The target is the bacterial glycine cleavage system H protein.

Target sequence: MAEIYFTKEHEWVRLQDGVGVVGISEHAAQELGDVTFVELPKIGVKVGQFDLLGSIESVKAASDIFAPVSGTVVKVNGELEGAPELVNESPWDRGWMAWLELDDATELEKLMTEEQYACYLKSL

Starting minibinder: SIYEEMVRELFGEEGVKLYRRYVDVLMRRGYRLSPEEFYRLFMKMMRRRMRRAWERSPLFRRLFLR

Predicted starting complex, target first:
Amino acid sequence: MAEIYFTKEHEWVRLQDGVGVVGISEHAAQELGDVTFVELPKIGVKVGQFDLLGSIESVKAASDIFAPVSGTVVKVNGELEGAPELVNESPWDRGWMAWLELDDATELEKLMTEEQYACYLKSL
Amino acid sequence: SIYEEMVRELFGEEGVKLYRRYVDVLMRRGYRLSPEEFYRLFMKMMRRRMRRAWERSPLFRRLFLR
Repeated sequence: MAEIYFTKEHEWVRLQDGVGVVGISEHAAQELGDVTFVELPKIGVKVGQFDLLGSIESVKAASDIFAPVSGTVVKVNGELEGAPELVNESPWDRGWMAWLELDDATELEKLMTEEQYACYLKSL
Repeated sequence: SIYEEMVRELFGEEGVKLYRRYVDVLMRRGYRLSPEEFYRLFMKMMRRRMRRAWERSPLFRRLFLR
């Protein structure tokens, strides 16, 4: 199983073959409601850890999505243009947003493990 | 429709494409709204997007954030 880490803003990053796949947690998707639009970064853009990566719009609200780690955007989920509801329906799998080629894996030390994130959710 | 023409006037053909997709997505999720209601929701989304883009801009950050 690939390792997964979380930010306090409810982004997850899952490590796969030297890249980080980024999405939002089920909790975040539930808080947003029915997602209607996902703004994804352009391929080739470089971001620092916690820089703006994209955004999600729903019927009721909007949320900025911040990069969990520094890296270069190497892929974006083109399915979300026509099917943004995948963020609600499959937040962990089909609803992924971007792939980052990692600059510095030590940045994962600033993120939460899955167990720590579960504990964090209980504190909210 | 009149709402599509209003979108075209404000945001061009790319905006109309986005509007049609927006309506289609909501209809697939079971929303049954009037054309006016869809337009109102779309404009709310677009205004949120524009406000957020402004707040991220270098000019805004120079003027209001440090």

All structures and binding effects described here came from computation rather than measurement.

## Step 1: R28Q+R48Y

R28Q+R48Y ranked far lower than the starting design, which remained the incumbent. In the binder's helix 2, R28 had formed a salt bridge with target E85 and a hydrogen bond to the G82 backbone. In helix 3, R48 had paired with target E57 and hydrogen-bonded to the backbones of S58 and A61. The variant could not be placed reliably. Losing both charges probably hurt, but the cost could not be divided between the edits.

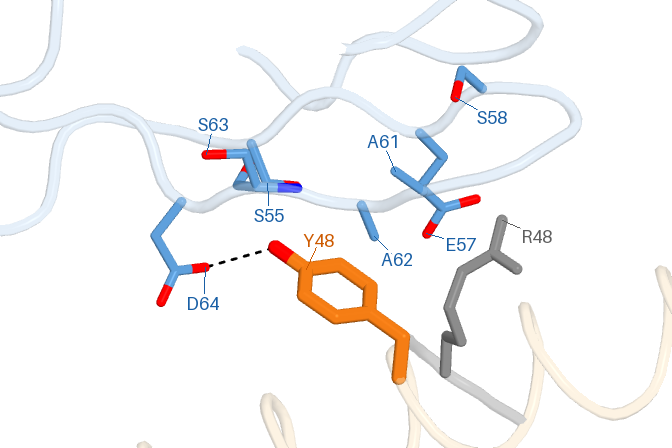
R48Y near target E57, S58 and A61, with the old side chain gray, the new one orange and target residues blue. Only one of the repeated predictions is pictured each time, with dashes for its possible hydrogen bonds; the text goes by what most predictions agree on, which may be fewer bonds.

## Step 2: L26Y+R48K

The predicted effect of L26Y+R48K was negative. Binder L26, in helix 2, had rested against target T36, and the new binding geometry was too uncertain to read. Lysine kept the charge at 48 but lacked arginine's spread of hydrogen-bond donors, while tyrosine may have been too bulky at 26.

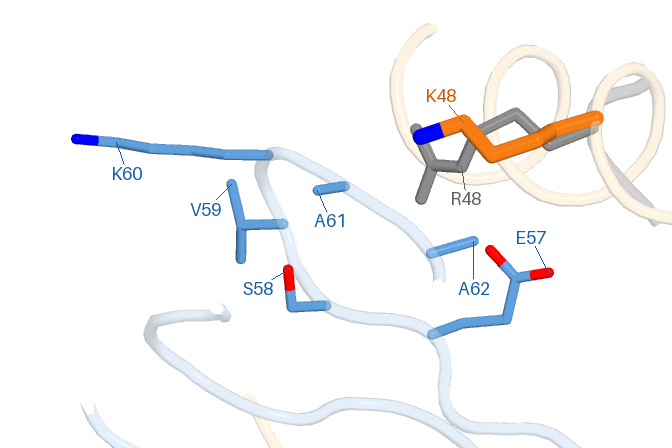
R48K, with the variant laid onto the earlier design's pose, beside target E57, S58 and A61.

## Step 3: L18I+R29W

L18I+R29W, both in helix 2, came out ahead in the prediction and became the incumbent. I18 touched target F37, as leucine had. W29 stayed against target D34, E85 and N88, trading arginine's salt bridge to D34 and hydrogen bond to N88 for a hydrogen bond to the V35 backbone. Binder V25 also gained contact with target T36. Neither edit could be credited alone.

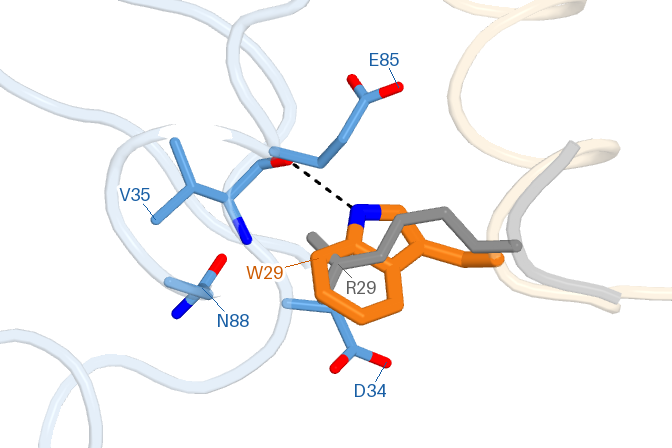
R29W among target D34, V35, E85 and N88.

## Step 4: V25T+W29R

With V25T+W29R, predicted affinity increased, giving a new incumbent that differed from the start by L18I+V25T. In helix 2, T25 kept valine's contact with target P84 but touched E85 instead of T36. The restored R29 formed salt bridges with target D34 and E89, and binder L26 reached target V59. A hydroxyl and a positive charge plausibly suited this acidic patch, though their contributions were not separated.

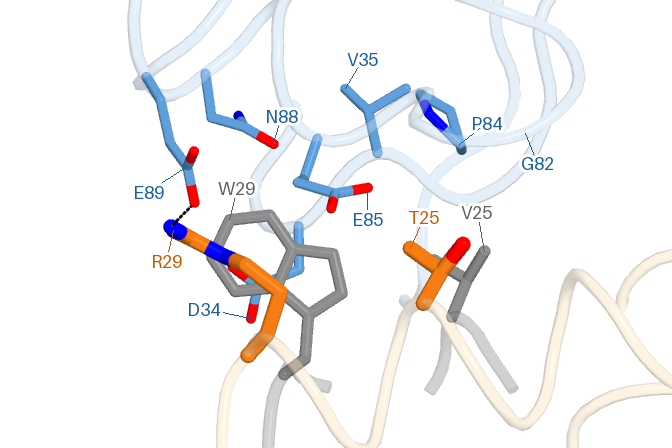
W29R and V25T with target D34, P84, E85 and E89.

## Step 5: Y22N+R28K

Y22N+R28K ranked lower than the incumbent. K28 preserved the salt bridge to target E85 but lost the hydrogen bond to the G82 backbone. N22, also in helix 2, still touched target T36, while binder I18 and M45 both came off target F37. Either the missing ring at 22 or the lost backbone bond could have loosened the fit, and a new salt bridge between binder R49 and target E57 apparently did not compensate.

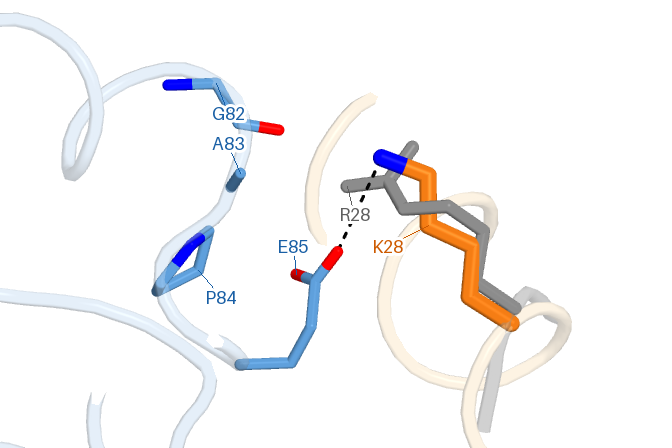
R28K beside target G82, A83, P84 and E85.

## Step 6: R52L

R52L was predicted to destabilize the complex greatly. From helix 3, R52 had lain along target A62 and S63 and formed a salt bridge with D64. The variant yielded no dependable binding geometry. Since this edit stood alone, the loss belonged to position 52, most likely because a shorter, nonpolar side chain could not partner that aspartate.

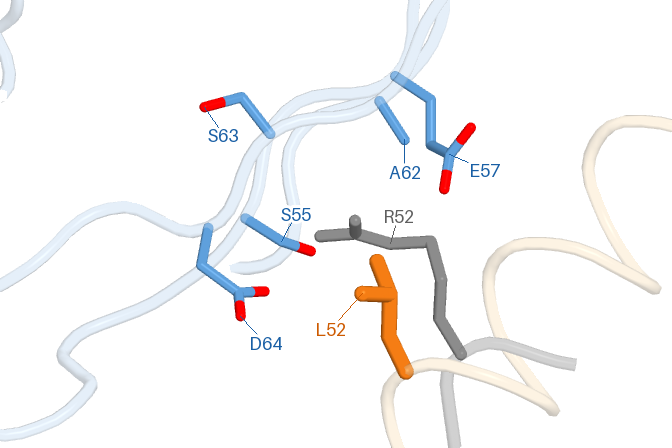
R52L near target A62, S63 and D64.

## Step 7: T25N

T25N came out far behind in the prediction. N25 still touched target P84 and made a hydrogen bond to E85. Nearby, binder L26 lost target V59, and binder R29 gave up its salt bridge to target E89 while gaining hydrogen bonds to the V35 backbone and N88. Polarity alone was evidently insufficient at 25; threonine's compact, branched shape may have positioned its neighbors better.

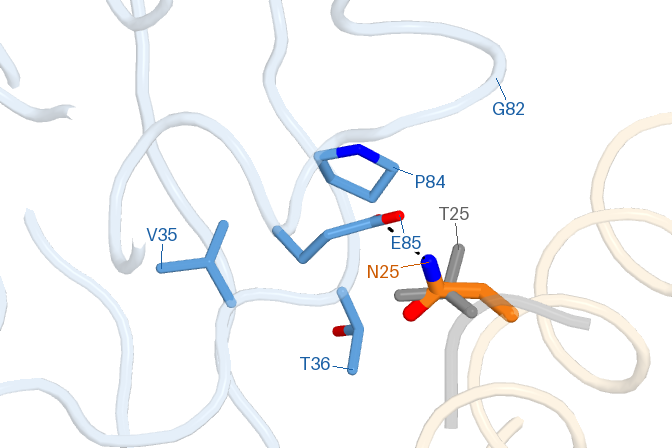
T25N with target T36, P84 and E85.

## Step 8: R48A+R56A

Predicted affinity decreased sharply with R48A+R56A, both in helix 3. A48 only grazed target K60 and A61, losing arginine's bonds to E57 and the backbone. A56 made no lasting contact, whereas R56 had touched target L52 and paired with D64. The binder shifted, its R21 moving from target E81 to F37 and E57. This suggested that one or both arginines held it in register.

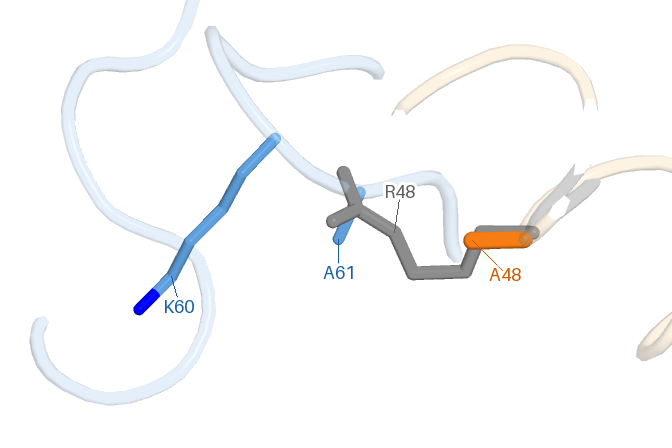
R48A, with the old binder laid onto the new pose, near target K60 and A61.

## Step 9: R29F

R29F left predicted affinity about unchanged, so the incumbent kept arginine. F29 lay against target D34, E85 and N88 without the salt bridges to D34 and E89. Binder T25 and L26 lost their contacts with target E85 and V59, respectively. Broad surface contact from a ring apparently could stand in for charge here.

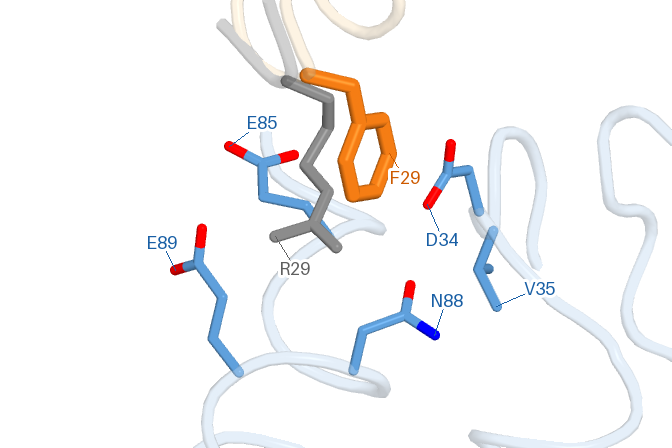
R29F among target D34, E85, N88 and E89.

## Step 10: R21K+R29P

R21K+R29P had a strongly negative predicted effect. In helix 2, R21 had paired with target E81, and R29 with target D34 and E89; the variant's own placement was unreliable. Proline lacks a backbone amide hydrogen and tends to disrupt helices, making it a natural suspect, although the lysine could have contributed.

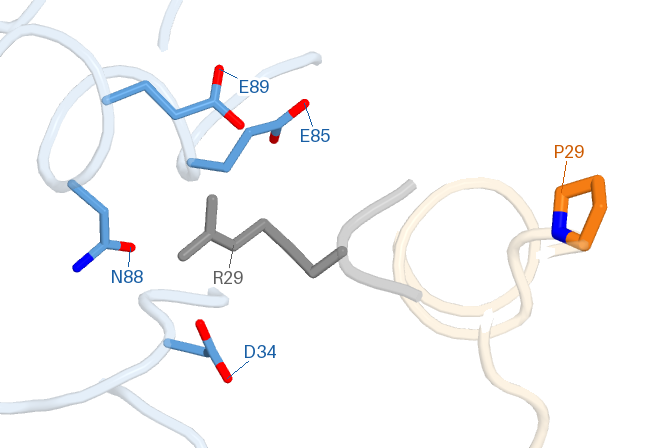
R29P, with the variant laid onto the earlier design's pose, near target D34, E85, N88 and E89.

## Step 11: Y22F

Y22F ranked higher and was carried forward. F22 sat against target T36 just as tyrosine had, so the contacts did not explain the gain. One possibility is that the ring supplied the useful packing, while the hydroxyl was costly to bury.

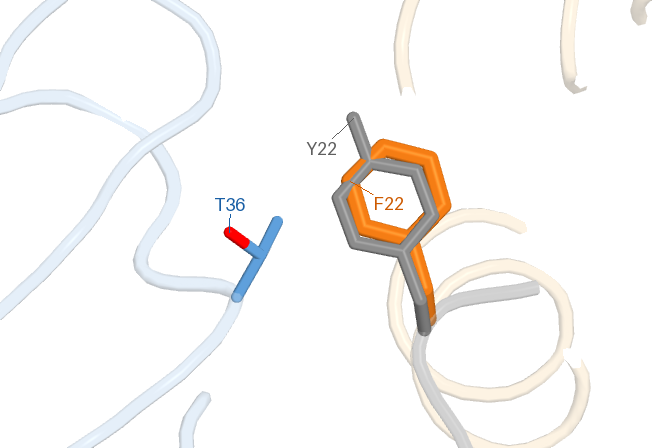
Y22F beside target T36.

## Step 12: R21K+R49A

In the prediction, R21K+R49A fell far behind the incumbent. Binder R21 had paired with target E81, and R49, in helix 3, had leaned on target F37 and E57. No trustworthy arrangement emerged for the variant. Alanine would cover little of that strand surface, but R21K was also present in step 10 and could not be cleared of blame.

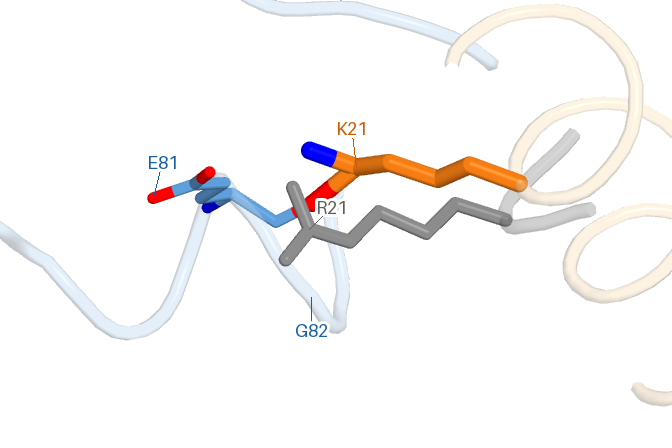
R21K near target E81 and G82.

## Step 13: R29N

R29N ranked far lower. N29 only brushed target D34 and E85, both salt bridges disappeared, and binder L26 lost target V59. Phenylalanine had given up the same bridges and V59 contact without penalty, so the likelier problem was that asparagine was too small to cover this patch.

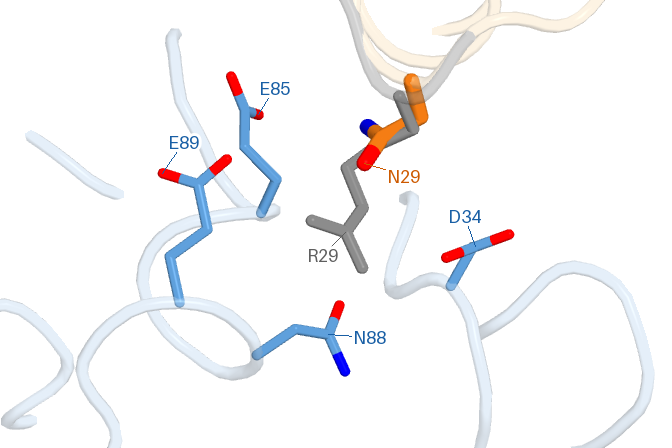
R29N with target D34, E85, N88 and E89.

## Step 14: R21T

R21T was predicted to stabilize the complex, and the variant became the incumbent. T21 gave up the salt bridge to target E81 and settled against G82 and P84, while binder T25 gained a hydrogen bond to target E85. A close fit by a short side chain may have been worth more than a flexible ion pair.

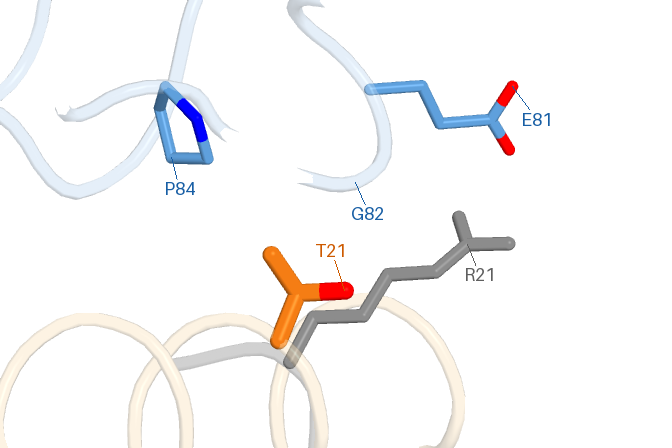
R21T beside target E81, G82 and P84.

## Step 15: E9R+L63F

E9R+L63F came out about level in the prediction and was not kept. Position 9 in helix 1 and position 63 in helix 4 made no persistent contact with the target before or after, consistent with the neutral result.

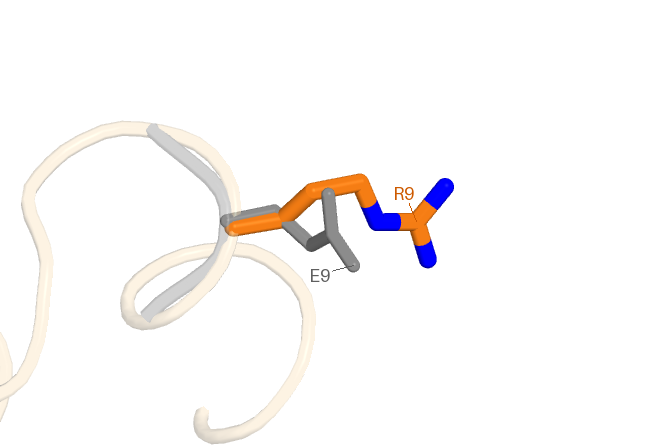
E9R, with no target residue close enough to be drawn.

## Step 16: R28E

For R28E, the predicted effect was strongly negative. The salt bridge to target E85 and the hydrogen bond to the G82 backbone both vanished, and E28 found no stable partner. Glutamate could not donate that hydrogen bond and was probably repelled by E85.

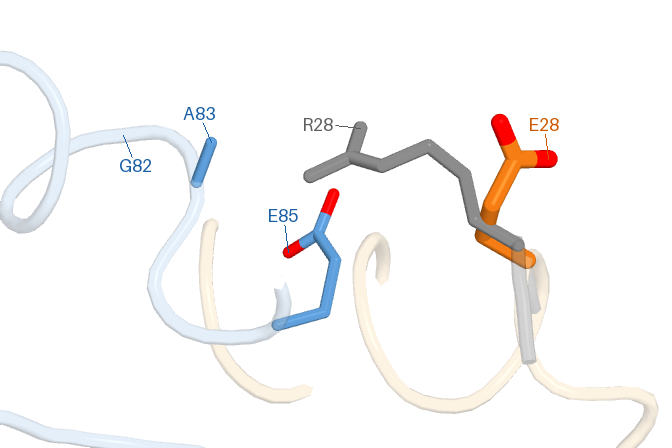
R28E near target G82, A83 and E85.

## What the predictions favored

The best design was the incumbent from step 14, carrying L18I+R21T+Y22F+V25T. It ranked far higher than the start, and its interface was modelled with confidence.

Final sequence: SIYEEMVRELFGEEGVKIYRTFVDTLMRRGYRLSPEEFYRLFMKMMRRRMRRAWERSPLFRRLFLR

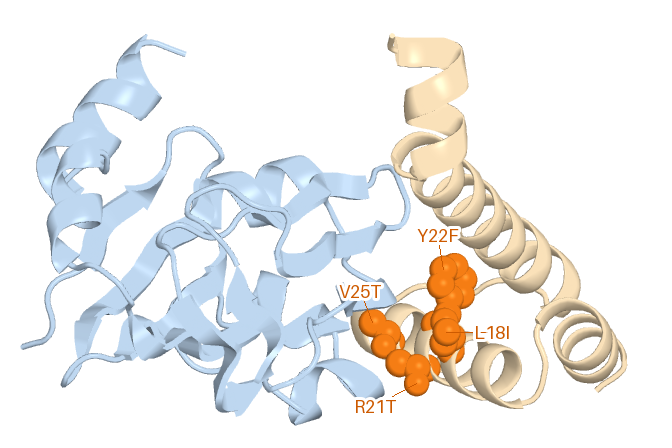
The whole final complex, with the target pale blue, the binder pale orange and side chains that differ from the start as orange spheres.

Against this acidic surface, the predictions favored binder arginines at 28, for target E85 and the G82 backbone, and at 52, for target D64. Single edits supported both. Binder R48, bonded to target E57 and nearby backbone, also looked worth keeping, as did R49 and R56, though these were changed only in pairs. Position 29 needed size more than charge, with arginine and phenylalanine ranking alike.

Elsewhere along helix 2, the preference was for close packing: threonines at 21 and 25 around target P84, and phenylalanine at 22 against target T36. Binder I18 and L26 covered target F37, T36 and V59, although their individual value was not isolated. Binder Y31 and M45 also sat in the interface but were never varied.

The predictions argued against an acid at 28, leucine at 52, asparagine at 25 or 29 and, less certainly, proline in helix 2 or lysine as a substitute for the backbone-binding arginines. They also favored judging each polar contact by the fit around it, since N25 added a hydrogen bond and ranked far lower, while T21 gave up a salt bridge and ranked higher.